User: The target is a glutaredoxin domain-containing protein from Pseudomonadota, and the binder is an 88-residue minibinder.

Target sequence: MRVALALLLGLSSMGLTAQDFFASPQTDTPIVADDPVPAAFRERLHEPKVVLFSASWCDYCKLVQRQLDAANIAYLNLDIETDPLGKELRPLFPGGDFVPVTIIGDGVIYGADPNRIIALARQ

Starting binder: NLLYELNRAAKGLDEKGIDEFAEEIRREFSKEQLFEIAKFILQNPASKEAHKVAERIALILKEMGMKDEVVSYLRKNGLDKLANEVAQ

Backbone model:
Amino acid sequence: MRVALALLLGLSSMGLTAQDFFASPQTDTPIVADDPVPAAFRERLHEPKVVLFSASWCDYCKLVQRQLDAANIAYLNLDIETDPLGKELRPLFPGGDFVPVTIIGDGVIYGADPNRIIALARQ
Amino acid sequence: NLLYELNRAAKGLDEKGIDEFAEEIRREFSKEQLFEIAKFILQNPASKEAHKVAERIALILKEMGMKDEVVSYLRKNGLDKLANEVAQ
Repeated sequence: MRVALALLLGLSSMGLTAQDFFASPQTDTPIVADDPVPAAFRERLHEPKVVLFSASWCDYCKLVQRQLDAANIAYLNLDIETDPLGKELRPLFPGGDFVPVTIIGDGVIYGADPNRIIALARQ
Repeated sequence: NLLYELNRAAKGLDEKGIDEFAEEIRREFSKEQLFEIAKFILQNPASKEAHKVAERIALILKEMGMKDEVVSYLRKNGLDKLANEVAQ
């Protein structure tokens, strides 16, 4: 543990900047997804439009769920540890076991961005 | 990206390992950078253990004099259970 951590941290002190920590401000451009959904995902799971990959220990997953509920947006929750379909389909997306990951139609949003998720879901 | 690597490195740690990893991170970064690391991991946890490391960092930040800022962030984002732990 300590040897691996020291190597990682040694490299990190050279590479961390304020830009690495902050998202860009919102603009007038159209709201867009981060990536397209892999064709294999929609071939396997045709609906619903909105699918959330989550885990029980993920607090920001609960935030996204609450925001979708408040916006009256229907979605399927797929727990990556307990739902067989969640376990099967999460590997089709990059980032290993990171959650939340939200599929909206043919687009993907990584991380907890409920405002962008809702905006895309309403399109 | 180092933030993703730190996040992944927590997987499989026991409670002692989680505490040790959080303390190693504390020694290498400023309190402002620690707050950004904790936020990133909370927003994008790669494992249960990574999430617990971020919770430990939040408690460390409380001890470093950032209690009110951390609690305000957590409540604004609906993380009330962790906010209550930090606030005490």

What site does the binder cover?

Advisor: It lies across the target's aromatic W57, Y60 and F98, with the charged D59, R66 and D97 alongside. It also reaches a hydrophobic target helix bearing L5, L8 and L9. Every structure and binding outcome here is a computed prediction, with no measurement behind it.

User: With that binder as the parent, what does R to K at position 8 do?

Advisor: It is predicted to weaken binding. Both side chains rest against target F98 from the binder's first helix, but binder E36 loses its contact with target F22. Arginine's flat guanidinium group may suit the aromatic ring better than lysine's amine.

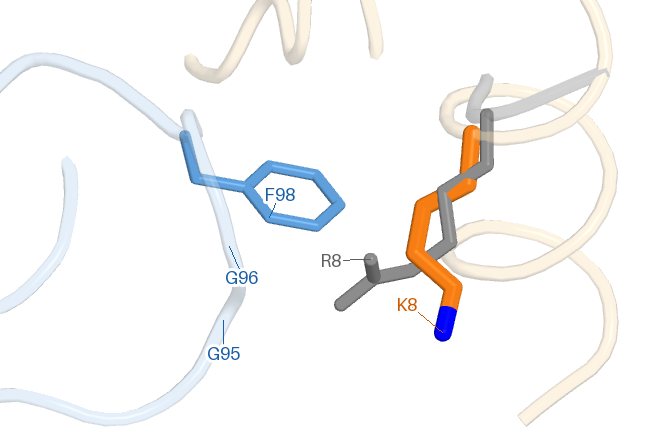
R to K at position 8, with the old side chain gray, the new one orange, and target G95, G96 and F98 blue. The close-ups each come from a single predicted structure, whose polar contacts are dashed; the discussion ignores those that don't recur across predictions.

User: What about A to L at position 58?

Advisor: This mutation is predicted to stabilize the complex, and the mutant becomes the parent. Neither residue keeps a contact with the target from this position in the fourth helix, so the interface offers no explanation. Leucine may improve the binder's internal packing.

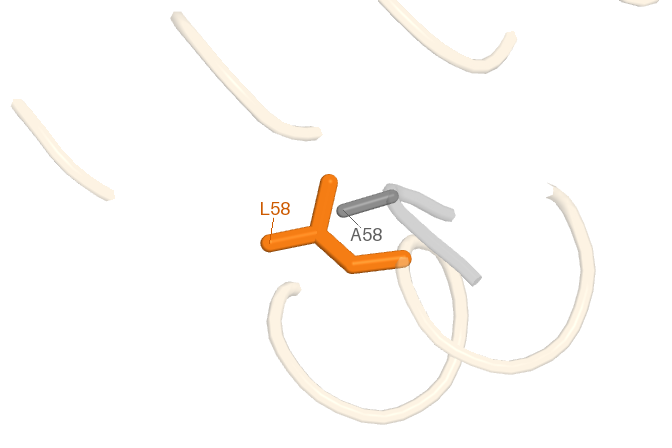
A to L at position 58, with no target residue near enough to show.

User: And I to E at position 37?

Advisor: Binding is predicted to weaken. Neither side chain steadily touches the target from the third helix, yet the binder shifts, separating its E24 and R27 from target R2 and its F29 from target L9. A charge in place of a hydrophobic group may disturb the packing that positions those residues.

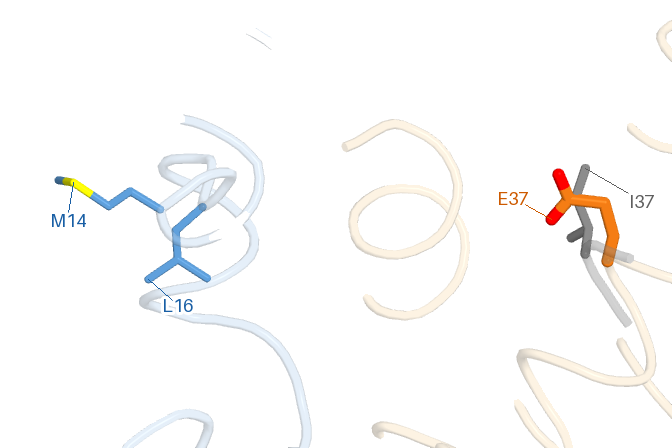
I to E at position 37, shown with target M14 and L16.

User: How does E to M at position 28 fare?

Advisor: Predicted binding is about the same, so the parent stays. The glutamate, in the second helix, lies against target L9, whereas methionine finds no lasting partner. Binder E24 and F29 also come away from target L5 and L9, suggesting that these contacts contribute little.

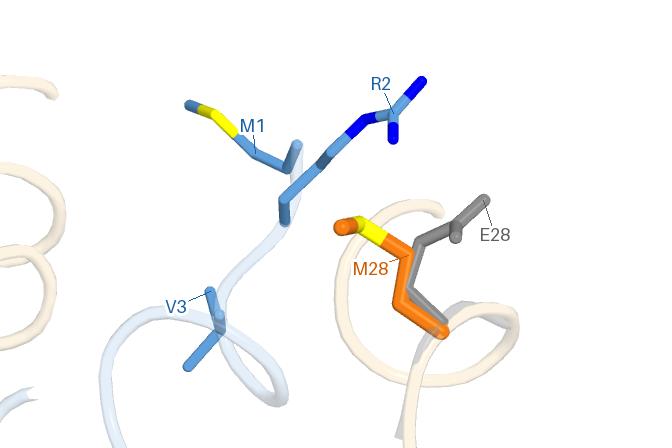
E to M at position 28 near target M1, R2 and V3, with the parent overlaid on the mutant's pose.

User: What happens with I to T at position 25?

Advisor: The complex is predicted to be about as stable as before. Isoleucine only grazes target L5 from the second helix, and the smaller, polar threonine has no steady contact. Binder F29 leaves target L9, while binder L2 and F21 pick up target L11 and A4, perhaps in compensation.

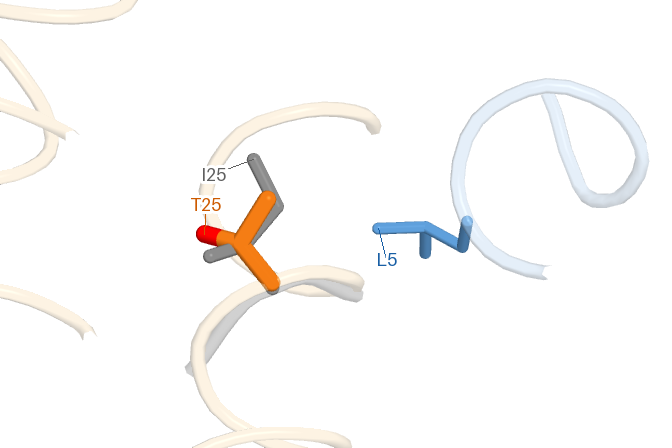
I to T at position 25, beside target L5.

User: And A to M at position 46?

Advisor: This is predicted to destabilize the complex greatly. The alanine sits in a binder loop against target F98. Methionine still meets that ring, but the binder moves and its R8 loses hold of F98. The likely reading is that a long side chain cannot fit here without displacing its neighbours.

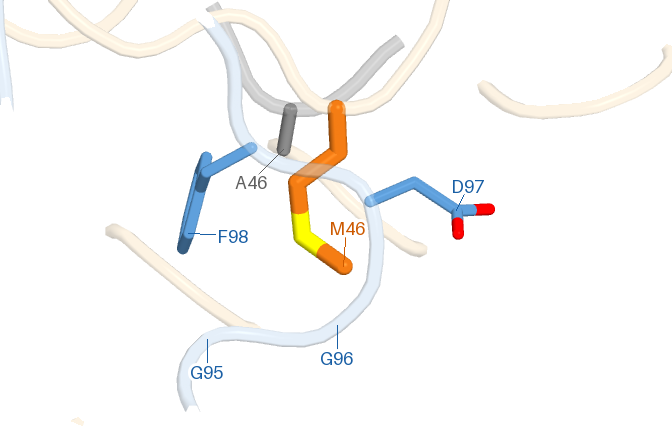
A to M at position 46, with target G95, G96, D97 and F98.

User: What does L to A at position 2 do?

Advisor: It leaves predicted binding essentially unchanged. Leucine in the first helix contacts target L8, while alanine contacts target L11, and binder F29 loses target L9. This hydrophobic patch seems to accept more than one arrangement.

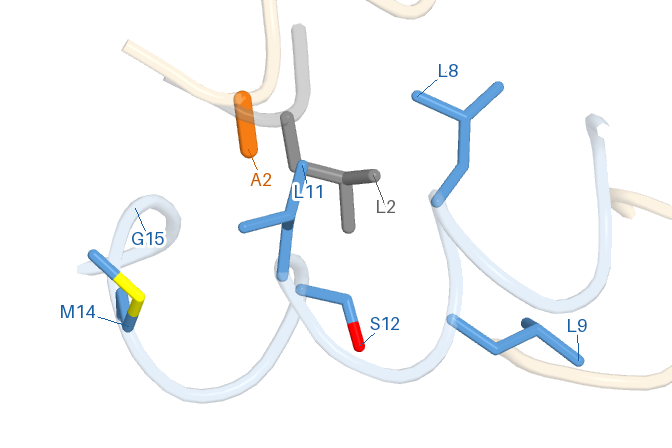
L to A at position 2, with target residues including L8, L9 and L11.

User: How about Q to M at position 43?

Advisor: No real change in stability is predicted. Both residues lean on target Y60 from the third helix. They are similar in length, so covering the ring may matter more than having a polar tip.

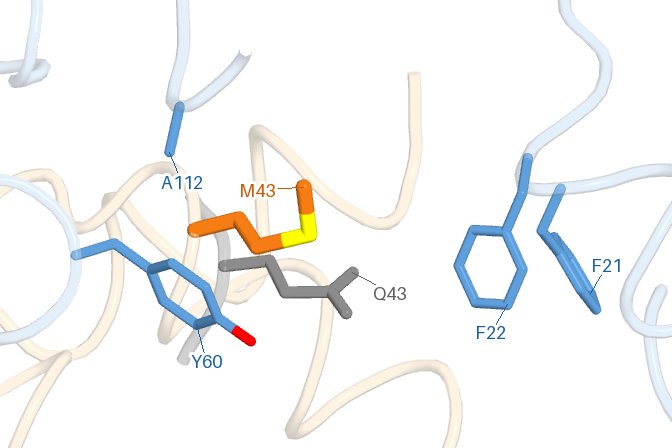
Q to M at position 43, among target F21, F22, Y60 and A112.

User: And N to K at position 1?

Advisor: The mutation is predicted to weaken binding. Neither residue at the binder's amino terminus holds a target contact, although binder E24 loses target R2 and L5. Other mutants shed those contacts individually at no evident cost, so the cause is unclear.

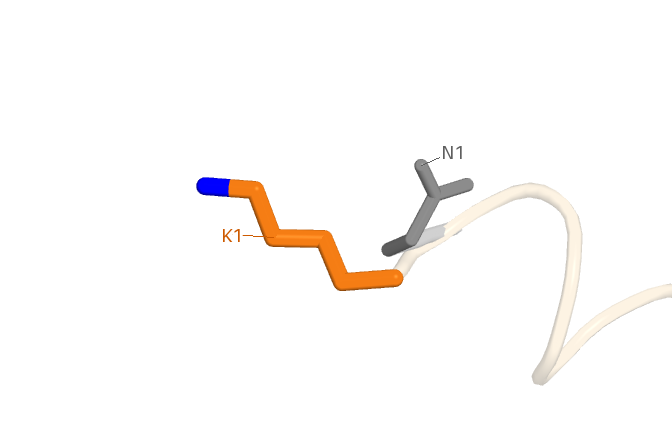
N to K at position 1, with no target residue within drawing range.

User: What follows from P to S at position 45?

Advisor: A large destabilization of the complex is predicted. This loop proline nestles against target W57, C58 and V99, and forms a backbone-to-backbone hydrogen bond with V99. Serine keeps that bond and the W57 contact but loses the packing against C58 and V99. Proline's nonpolar ring, and perhaps its rigidity, appears to supply what the hydrogen bond alone cannot.

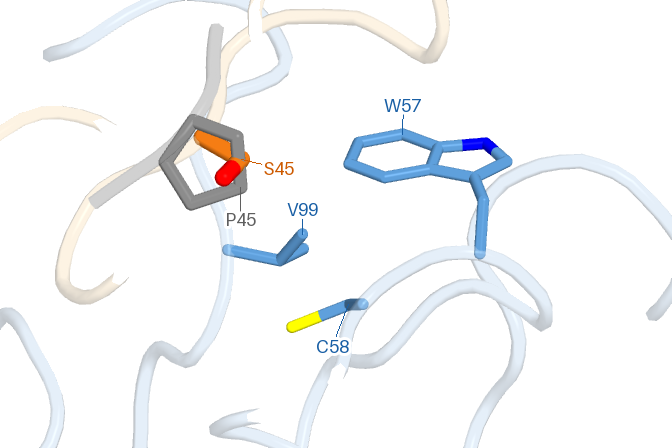
P to S at position 45, with target W57, C58 and V99.

User: What about H to Q at position 51?

Advisor: The mutant is predicted to bind much like the parent. Histidine in the fourth helix touches target W57 and D59 and hydrogen bonds to the W57 backbone. Glutamine stays against W57 and hydrogen bonds to D59, so one polar interaction plausibly replaces another.

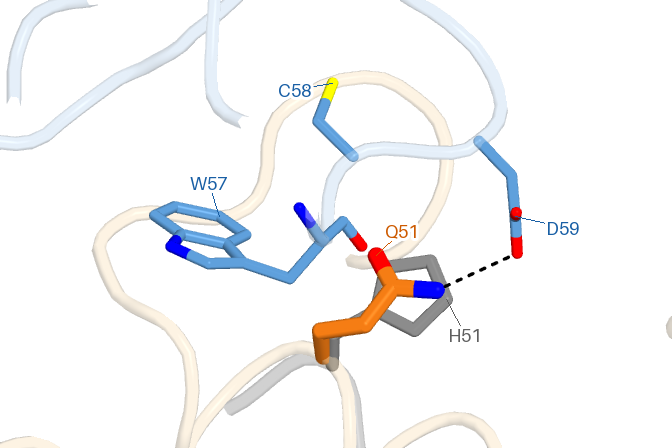
H to Q at position 51, with target W57, C58 and D59.

User: And S to L at position 47?

Advisor: Binding is predicted to weaken sharply. The loop serine only brushes target W57, and the mutant cannot be placed reliably on the target, so its contacts are unknown. Serine often caps the start of a helix, and leucine might remove such a cap or crowd the loop.

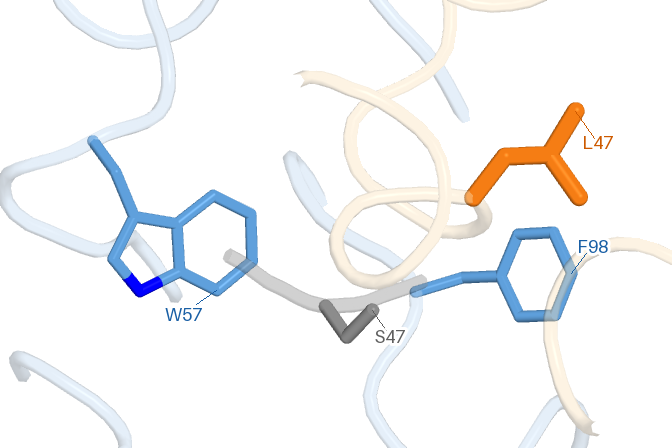
S to L at position 47 near target W57 and F98, with the mutant overlaid on the parent's pose.

User: What does L to Q at position 79 do?

Advisor: Predicted stability holds about level, and the parent keeps its leucine. Both side chains reach from a binder loop to lie against target D59 and Y60, so a neutral polar group of similar size seems acceptable.

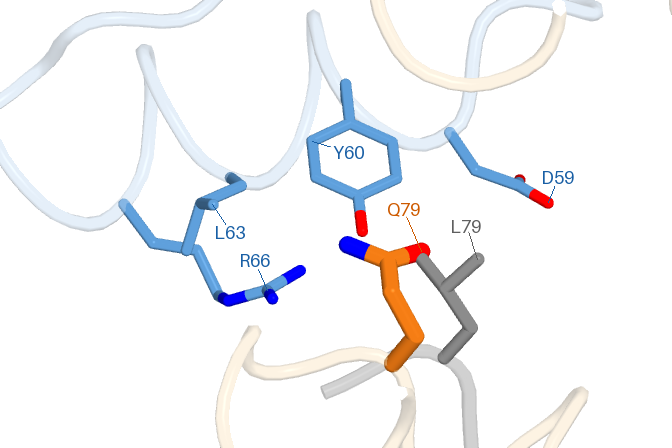
L to Q at position 79, with target D59, Y60, L63 and R66.

User: And L to Y at position 79?

Advisor: That is predicted to destabilize the complex severely. Leucine contacts target D59 and Y60, but the tyrosine mutant has no dependable bound arrangement to inspect. Either the ring's bulk or its hydroxyl could be responsible.

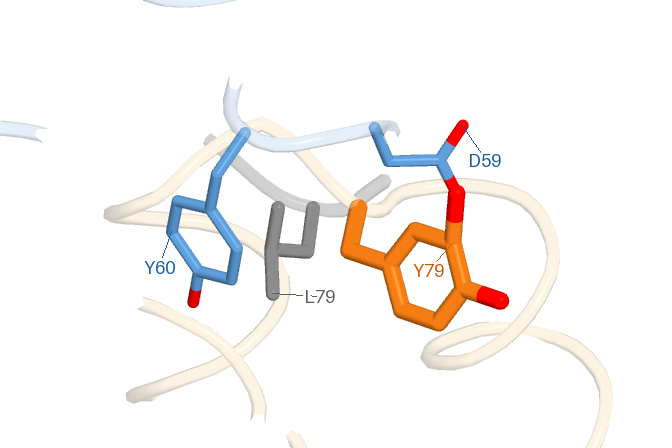
L to Y at position 79, with target D59 and Y60.

User: What about L to F at position 79?

Advisor: Phenylalanine is predicted to strengthen binding, and this mutant, which also carries L58, becomes the parent. The ring keeps target D59 and Y60 and extends to target L63. Binder Y73 now packs against Y60, while binder N77 meets L63 and takes over from binder G78 in making a backbone hydrogen bond to target R66. The ring probably fills this patch more fully, which points to the extra hydroxyl as tyrosine's problem.

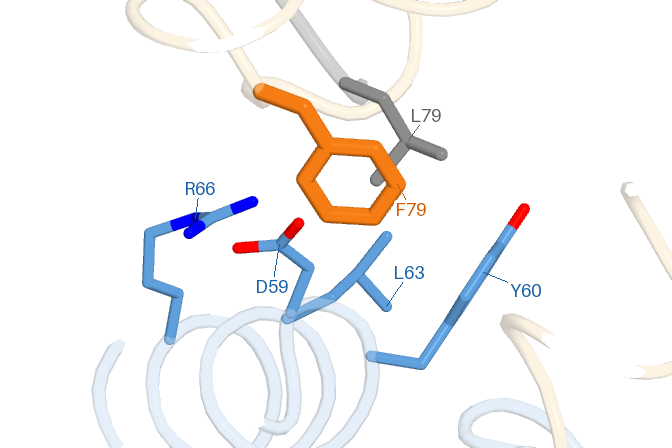
L to F at position 79, with target D59, Y60, L63 and R66.

User: How does F to V at position 79 compare?

Advisor: It is predicted to destabilize the complex. Valine retains target D59 and Y60 but falls short of L63. Binder N77 also loses L63, and the hydrogen bond to target R66 returns to binder G78. This reversal supports the idea that phenylalanine's reach matters.

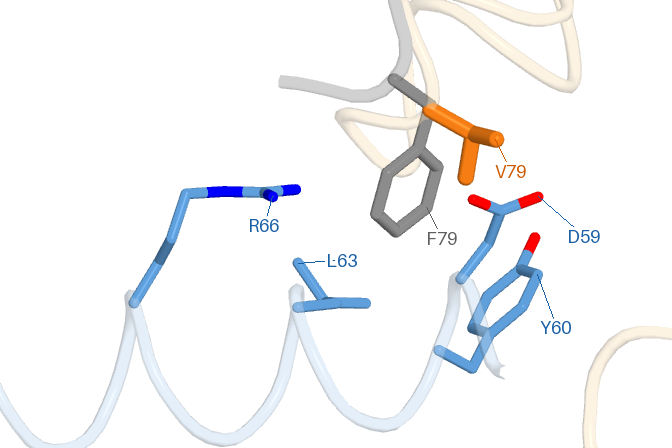
F to V at position 79, with target D59, Y60, L63 and R66.

User: And F to E at position 79?

Advisor: Far weaker binding is predicted. Phenylalanine rests on target D59, Y60 and L63, whereas the glutamate mutant yields no trustworthy placement. Since neutral glutamine performs like leucine here, repulsion from target D59 is a reasonable inference.

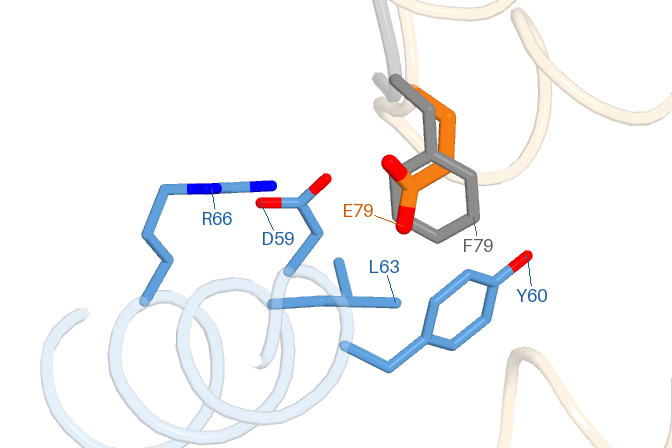
F to E at position 79, with target D59, Y60, L63 and R66.

User: What happens with G to Y at position 78?

Advisor: The mutation is predicted to weaken binding greatly. Both residues merely skim target R66, but with tyrosine, binder N77 and F79 lose target L63. A new hydrogen bond from binder H51 to target D59 apparently does not make up for it. Glycine may allow a loop shape that brings both neighbours onto the target.

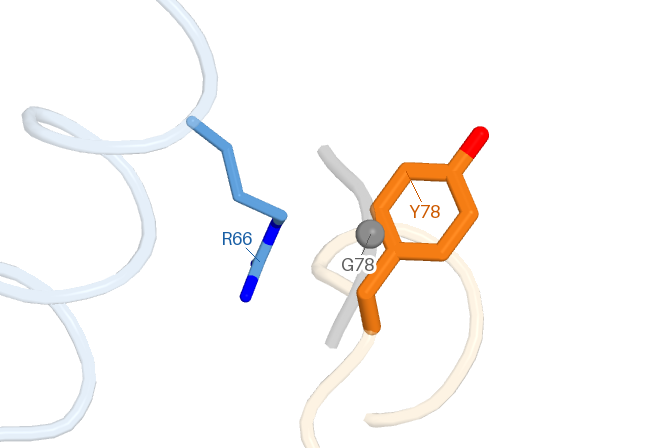
G to Y at position 78, beside target R66.

User: Which design comes out best overall?

Advisor: It is the one combining A to L at position 58 with L to F at position 79. It is predicted to bind far more strongly than the starting binder, and its interface is modelled with confidence.

Final binder: NLLYELNRAAKGLDEKGIDEFAEEIRREFSKEQLFEIAKFILQNPASKEAHKVAERILLILKEMGMKDEVVSYLRKNGFDKLANEVAQ

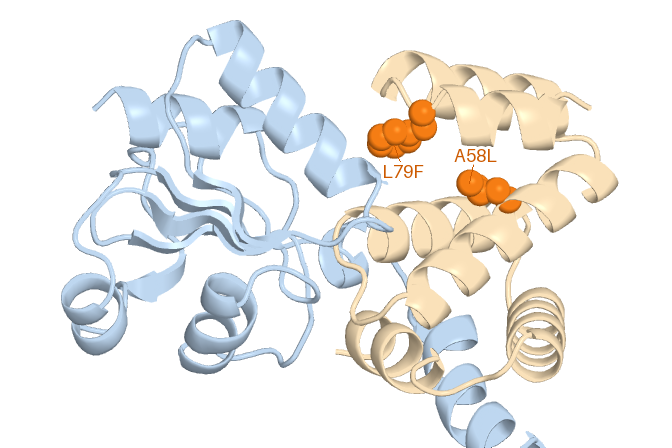
The whole final complex, with the target pale blue, the binder pale orange, and binder L58 and F79 as orange spheres.

User: What does this target want from a binder?

Advisor: The predictions favor a compact binder loop against target W57, C58, F98 and V99. That means proline at position 45, for its packing and backbone hydrogen bond, followed by the small alanine and serine at 46 and 47. Arginine is preferred to lysine at binder position 8, beside target F98.

At target D59, Y60 and L63, they favor phenylalanine at binder position 79, with glycine at 78 and support from binder Y73 and N77. Leucine at binder position 58 helps without a steady target contact. Binder positions 2, 25, 28, 43 and 51 tolerate the mutations described but gain nothing from them.

The predictions argue against bulk at binder positions 46, 47 and 78, serine at 45, glutamate at 37 and lysine at 1. At position 79, they disfavor the short valine and, more strongly, a hydroxyl on the ring or a negative charge next to target D59.